Engineer: The target is a Leptospira type II toxin-antitoxin system RelE/ParE family toxin: ITRPYADLLIDGIHELRIKLSGSQIRILYFFCYKDYIILTNQFVKNTDKVPNSEINKAIKRRESFLQKYTEKILKELNL

The starting nanobody, numbered sequentially rather than by an antibody scheme: QVQLQESGGGLVQPGGSLRLSCAASGFTFKNNNLRWYRQAPGEEREFVAFISSSGKITNYADSVKGRFTISRDNGKNTLYLQMNSLKPEDTAVYFCVAEDYYGNLSWGQGTQVTVSS

The predicted pose of the binder on its target:
């Protein structure tokens, strides 16, 4: 298993890169409520730069998530 | 020390407008995403609006979309919320919230907004 690579992109969106079976899987994620890491979108692209469309999607998904899920709700789900 | 101080709250009639300000110090303001939350008596804190650290991305709760506008001035380390067409259900304490890129939150003390005829 190849070591994952993690980086901060912009506006609190982070990228994790995982190389599996010759493909590089790129996952965007964010931190919330200090104790949680939430994965927003996954894609496979061979460019170094994350497309702005994926970053914007991740931001939109983060804000939608945070409107639905308070810290209390997440703790109640035992996640 | 992180400091967030809200101002601009008050009593206003339905249909009126208020502009909230949040003065920030003690951290690198431009490197933080910013949010407004509100809390009515007996309720949990509720998301109102978001603005990204770059200022390019904004988002709003459905209940305020089209009536409220979030903005920031990184030169003055100040966050704003323009509230138009206010309704009694907007009555709450409004909190300024700064979020660093690792999910750490800093909360202001809040400013009371009361919408009453």
């Amino acid at each position: 298993i190849t070591r994952p690579y993690a980086d901060l992109l912009i506006d609190g969106i982070h990228e994790l890169r995982i190389k599996l079976s010759g493909s590089q899987i790129r996952i965007l994620y964010f931190f919330c409520y200090k104790d949680y890491i939430i994965l927003t979108n996954q894609f496979v692209k061979n460019t170094d730069k994350v497309p702005n469309s994926e970053i914007n999607k991740a931001i939109k998904r983060r804000e939608s998530f945070l409107q639905k899920y308070t810290e209390k709700i997440l703790k109640e789900l035992n996640l | 020390q992180v400091q967030l101080q809200e101002s601009g709250g008050g009593l206003v009639q339905p249909g009126g407008s208020l502009r909230l300000s949040c003065a920030a110090s003690g951290f690198t303001f431009k490197n933080n995403n910013l949010r407004w939350y509100r809390q009515a008596p007996g309720e949990e804190r509720e998301f109102v609006a978001f603005i990204s650290s770059s200022g390019k991305i904004t988002n709003y709760a459905d209940s305020v979309k089209g009536r409220f506008t979030i903005s920031r001035d990184n030169g003055k380390n100040t966050l704003y919320l323009q509230m138009n067409s206010l309704k009694p259900e907007d009555t709450a304490v409004y909190f300024c919230v700064a979020e660093d890129y690792y999910g750490n939150l800093s909360w202001g003390q809040g400013t009371q907004v009361t919408v009453s005829s």

Analyst: All structures and binding effects here are computed, not measured.

Engineer: In the binder's CDR1, N33 touches target D11 and hydrogen-bonds to its backbone. Does N33Y cost us any binding?

Analyst: Yes, predicted binding drops, so the starting design remains our reference. The candidate has no reliable pose, but a bulky ring may not fit beside D11.

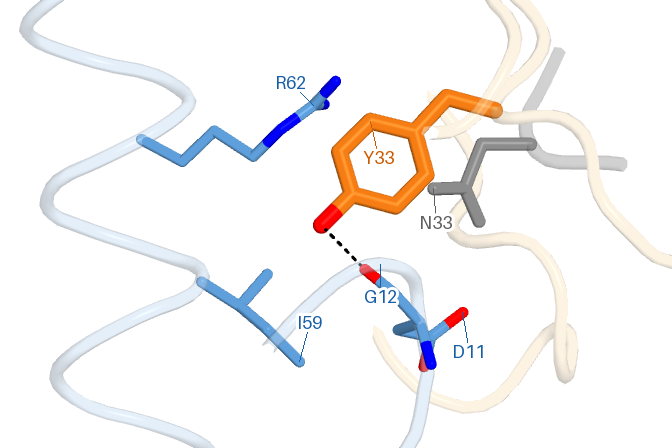
N33Y near target D11, G12, I59 and R62, with the old side chain gray, the new one orange and target residues blue. Here and below, any dashes link polar atoms that lie close in one sampled model; the text goes by what most predictions agree on, which may be fewer bonds.

Engineer: In CDR3, Y101 touches target L8, D11 and G12, and its backbone bonds to H14. Its neighbor Y102 rests against target H14 and F31. How does Y101F/Y102A stack up against the reference?

Analyst: Behind it in predicted binding, with no dependable pose. A hydroxyl and an aromatic ring disappear together, so neither loss can be blamed alone.

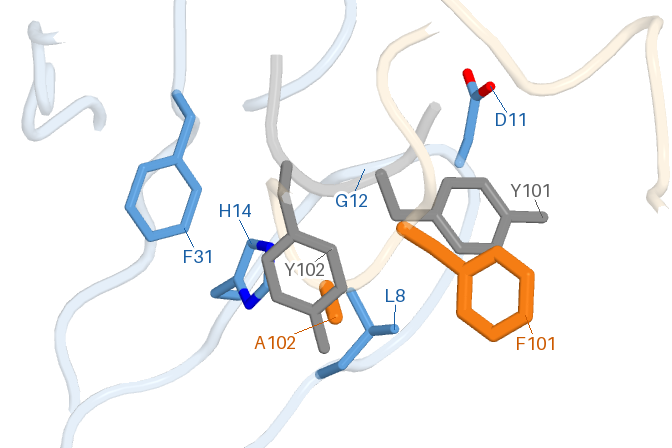
Y101F/Y102A with target L8, D11, G12, H14 and F31.

Engineer: F50 in CDR2 lies against target I59 and E63. Suppose F50N were introduced. What would happen to binding?

Analyst: It would probably weaken. The placement is uncertain, but a polar amide may be a poor match for the nonpolar parts of that helix surface.

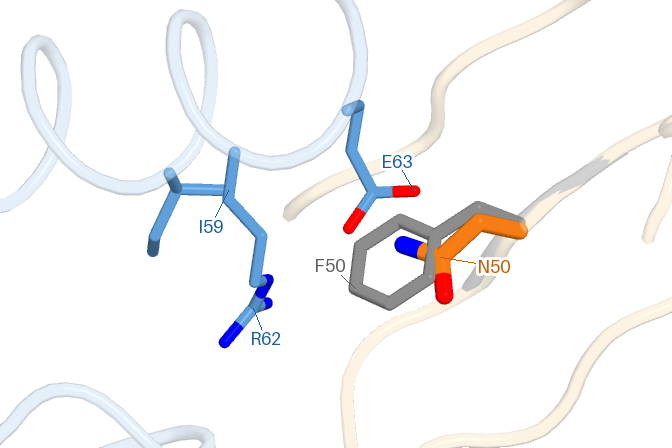
F50N laid onto the reference pose, with target I59, R62 and E63.

Engineer: Is Y102T, replacing just the ring against target H14 and F31, deleterious?

Analyst: Yes, it is predicted to be. No convincing pose emerges, though threonine is plausibly too short to replace the packing between rings.

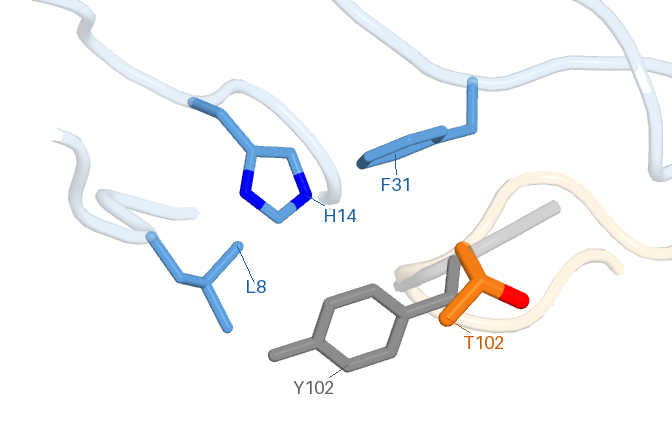
Y102T with target L8, H14 and F31.

Engineer: In CDR2, the S54 backbone bonds to target D11, and N59 touches target E63. After S54N/N59R, how well does the nanobody bind?

Analyst: Probably less well than before. Both side chains grow, but without a trustworthy pose the cause stays open.

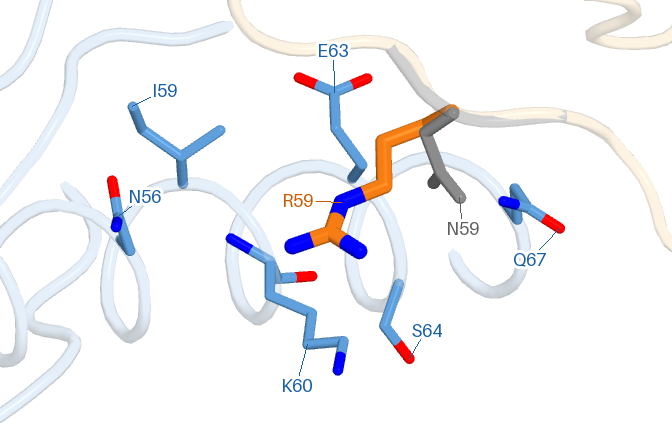
N59R laid onto the reference pose, near target K60, E63 and Q67.

Engineer: Binder N33 bonds to the backbone of target D11, while E99 in CDR3 only grazes target F31. How would binding shift with N33T/E99Y?

Analyst: It would probably strengthen, and this candidate becomes the reference. T33 hydrogen-bonds to target D11 through both backbone and side chain, and also to R62. Y99 bonds to the target's F31 backbone. Binder N31 gains a backbone bond with D11, while binder S52 and Y101 stop touching D11. The richer hydrogen bonding may explain the gain, though neither mutation is isolated.

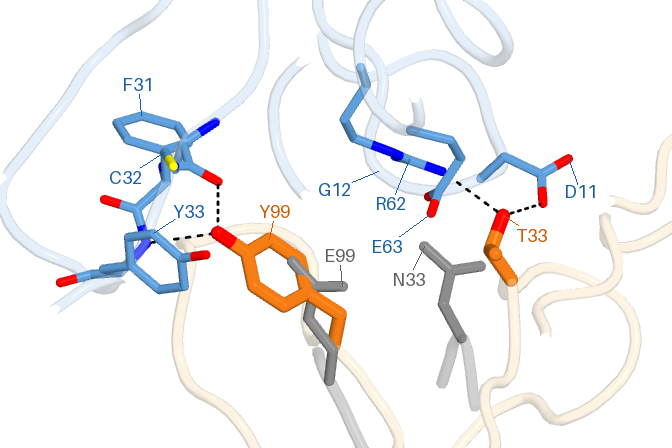
N33T/E99Y with target D11, F31, R62 and E63.

Engineer: T33 now links target D11 and R62. Does T33D cost us anything?

Analyst: Yes, a great deal of predicted binding is lost. There is no reliable pose, but repulsion from the acidic D11 likely outweighs any attraction to R62.

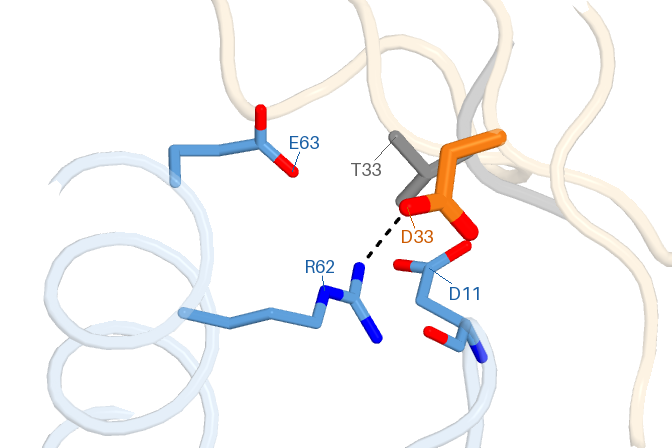
T33D with target D11, R62 and E63.

Engineer: Binder Y101 touches target L8 and bonds to H14 through its backbone. How does Y101A compare with the reference?

Analyst: Ahead of it in predicted binding, so it is carried forward. A101 keeps both contacts, suggesting the ring is dispensable. The contacts don't explain why removing it helps.

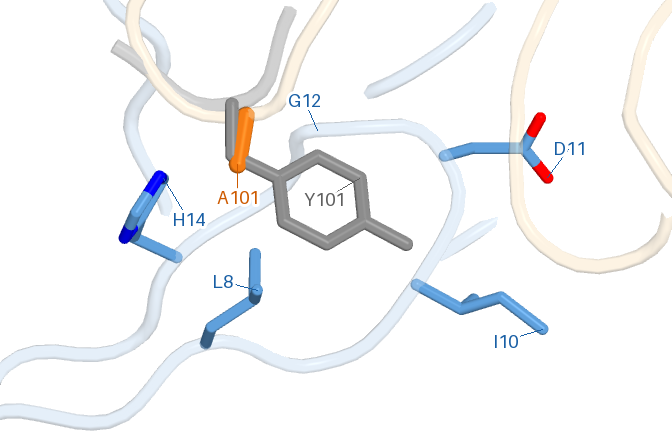
Y101A with target L8, G12 and H14.

Engineer: In CDR1, N32 only brushes target D11, and R35 sits near the target's similarly positive R62. Suppose we introduce N32T/R35K. What happens?

Analyst: Binding would likely improve greatly, making this the new reference. T32 still hardly meets D11, while K35 forms a salt bridge with target E63. Binder F50 and I57 lose contact with target I59. Trading repulsion for attraction is a plausible cause, although T32 may contribute.

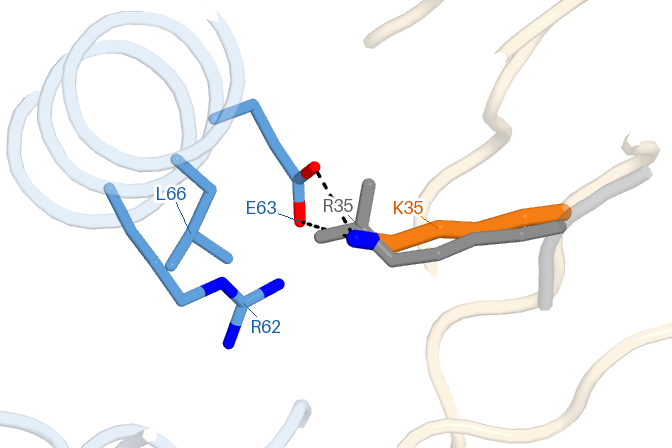
R35K with target R62, E63 and L66.

Engineer: Is K35T, replacing the lysine paired with target E63, deleterious?

Analyst: Yes, according to the prediction. T35 makes no steady contact, and binder F50 replaces S52 against target I59. The loss suggests that the salt bridge itself matters, beyond relief from repulsion.

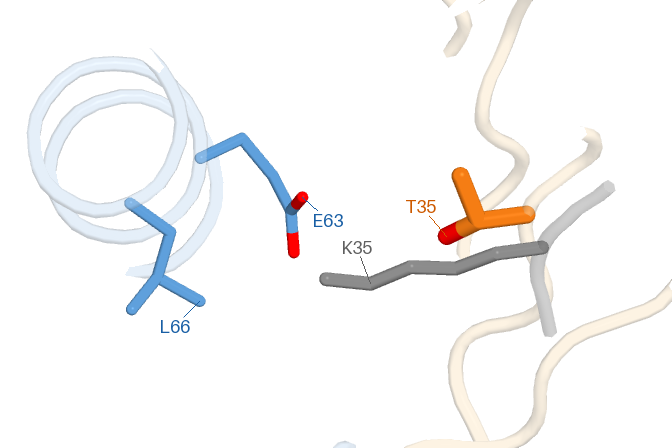
K35T with target E63 and L66.

Engineer: S53 in CDR2 touches target I10 and bonds to D11 through backbone and side chain. After S53R, how well does it bind?

Analyst: Probably far less well. R53 reaches target N56 with a hydrogen bond but merely rests against D11, and binder N31 loses its D11 bond too. Arginine seems too long to preserve this close network.

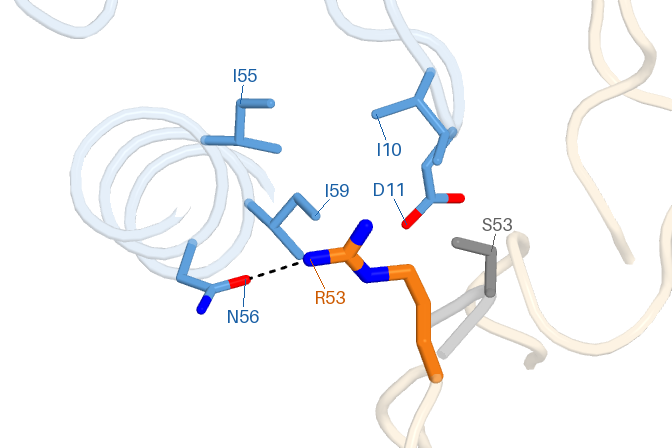
S53R with target I10, D11, N56 and I59.

Engineer: With binder S53 bonded to target D11 and Y102 against target F31, how would binding shift with S53L/Y102F?

Analyst: It would likely weaken sharply. F102 touches target H14 and F31. L53 keeps the backbone bond to D11 but lacks the hydroxyl bond, and binder N31 and T33 lose their backbone bonds there. That points toward leucine, without clearing F102.

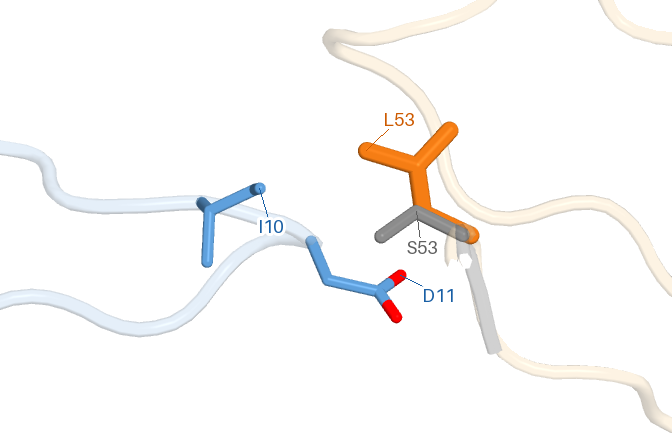
S53L with target I10 and D11.

Engineer: Binder K35 pairs with target E63, and S52 in CDR2 touches target I59. Does K35R/S52K cost us binding?

Analyst: Yes, the predicted loss is large, and the pose shifts. R35 keeps the salt bridge but lies near target R62, while K52 scarcely reaches target N56 and I59. Framework E44 gains contacts with target T70 and K72, but binder T33 loses its R62 bond. Repulsion and added bulk could both contribute.

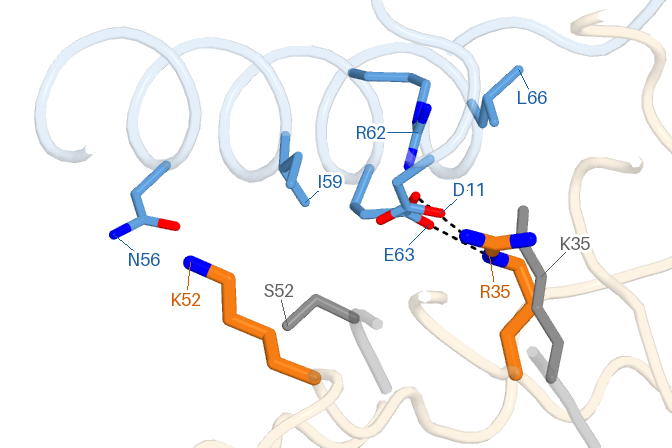
K35R/S52K with target N56, I59, R62 and E63.

Engineer: Binder F50 now rests on target E63. How does F50P stack up against the reference?

Analyst: Roughly level in predicted binding, so F50 stays. P50 still touches E63, binder I57 regains target I59, and binder N59 bonds to target Q67, while S53 loses target I10. A compact nonpolar residue can apparently stand in for the aromatic ring.

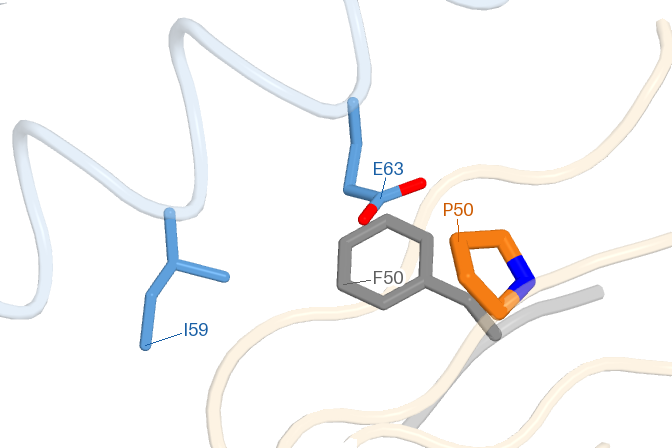
F50P with target I59 and E63.

Engineer: Binder S52 touches target I59, and S53 holds target I10 and D11. Suppose S52Y/S53K were introduced. What would binding do?

Analyst: It would probably weaken greatly. No dependable pose results. Two large side chains may crowd the loop, and lysine removes the hydroxyl that bonds to D11.

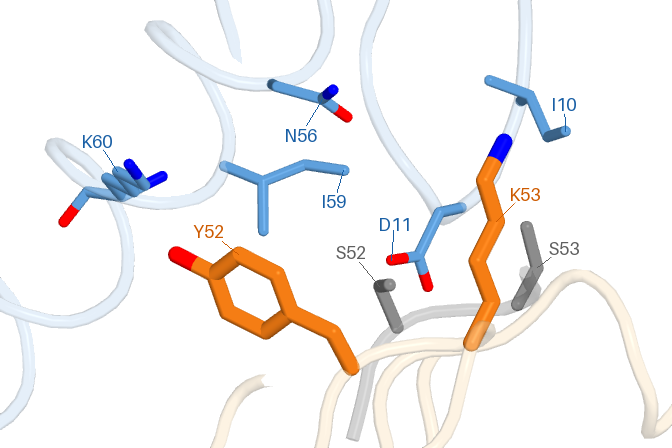
S52Y/S53K with target I10, D11, N56 and I59.

Engineer: Is T33R, at the binder's link between target D11 and R62, deleterious?

Analyst: Yes, it is expected to be. R33 touches both and bonds to the D11 backbone, but puts positive charge beside R62, and binder N31 loses its D11 bond. A position between opposite charges seems to suit a small, neutral, polar residue.

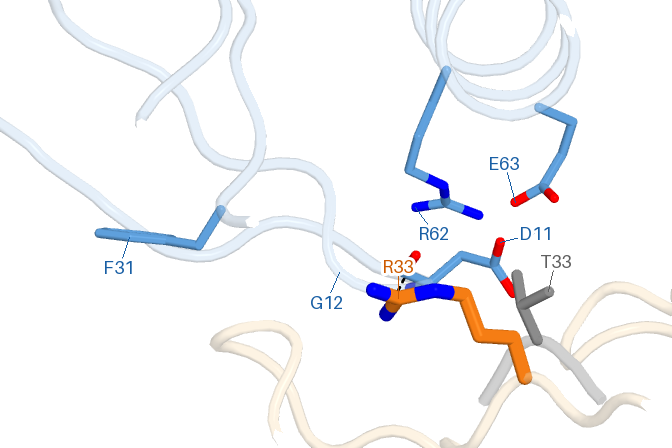
T33R with target D11, G12 and R62.

Engineer: Binder Y99 bonds to the target's F31 backbone and leans on R62, while A101 contacts target L8 and H14. After the reversions Y99E/A101Y, how well does it bind?

Analyst: Probably less well than before. Y101 makes the same contacts as alanine, while E99 loses the tyrosine's contacts and sits near the target's acidic E63. Both may hurt, since alanine already outperforms tyrosine at 101 as a single mutation.

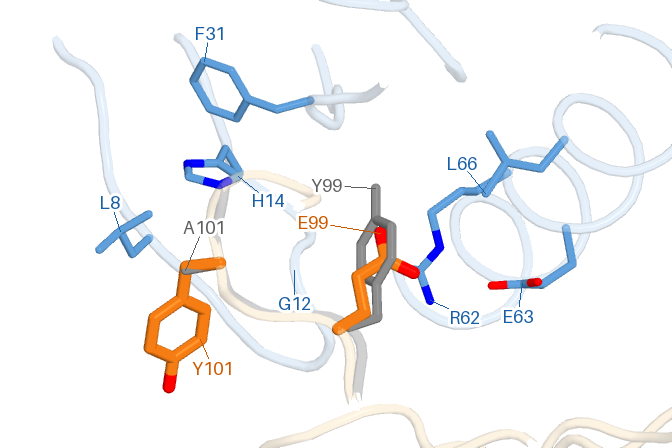
Y99E/A101Y with target L8, H14, F31, R62 and E63.

Engineer: Binder S53 uses both backbone and hydroxyl to hold target D11. How would binding shift with S53P?

Analyst: It would likely weaken a great deal. P53 touches D11 but makes neither bond. Proline has no hydroxyl or backbone NH, so compactness alone appears insufficient.

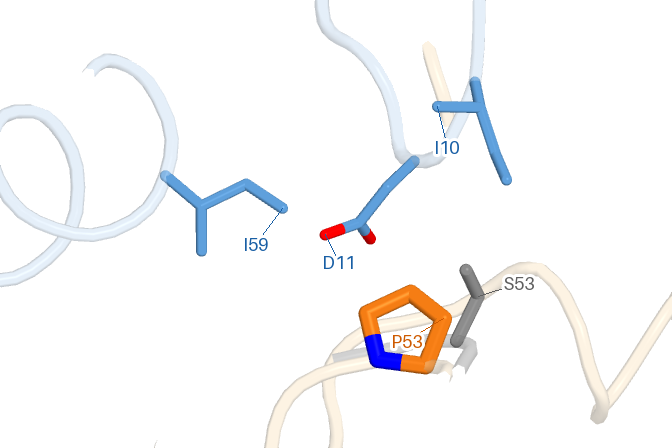
S53P with target I10, D11 and I59.

Engineer: Binder T33 bonds to target D11 and R62, and Y99 contacts target F31 and R62. Does T33S/Y99E cost us anything?

Analyst: Yes, predicted binding falls. S33 retains only a side-chain bond to D11, E99 again sits near target E63, and binder N31 loses its D11 bond. A thinner network and repulsion are likely causes, but their shares can't be separated.

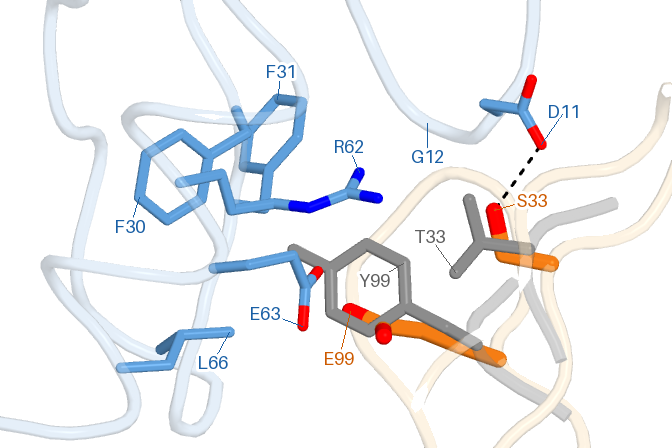
T33S/Y99E with target D11, F31, R62 and E63.

Engineer: Which design is best overall?

Analyst: The one carrying N32T/N33T/R35K/E99Y/Y101A. Its predicted binding is far better than the starting design's, with moderate confidence in the modelled interface. Its sequence is: QVQLQESGGGLVQPGGSLRLSCAASGFTFKNTTLKWYRQAPGEEREFVAFISSSGKITNYADSVKGRFTISRDNGKNTLYLQMNSLKPEDTAVYFCVAYDAYGNLSWGQGTQVTVSS

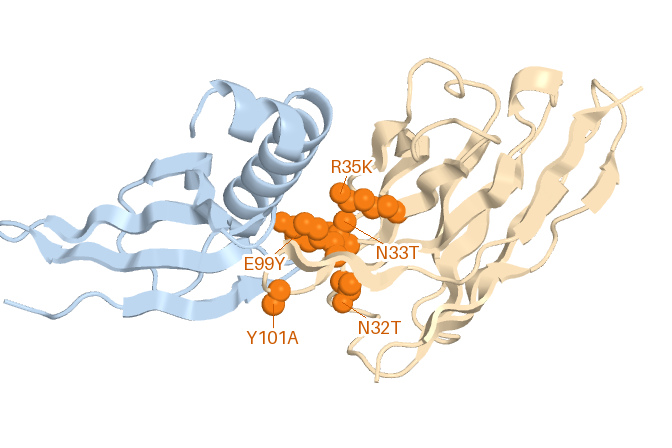
The final complex, with the target pale blue, the binder pale orange and side chains that differ from the start as orange spheres.

Engineer: What does this target want from a binder?

Analyst: The predictions favor hydrogen bonds around target D11, supplied by the binder's N31 backbone and the small hydroxyl residues T33 and S53. Along the target helix, they favor lysine at binder position 35 to pair with E63, and tyrosine at 99 to lie on R62 and reach the F31 backbone, though that tyrosine is never varied alone. Alanine suffices at 101, while 102 appears to need a ring against target F31. Position 50 accepts phenylalanine or proline.

They disfavor bulk or charge at binder position 33, large residues or proline at 53, threonine at 35 or 102, and asparagine at 50. Judging from combined mutations only, they also argue against arginine at 35, bulk at 52 and glutamate at 99.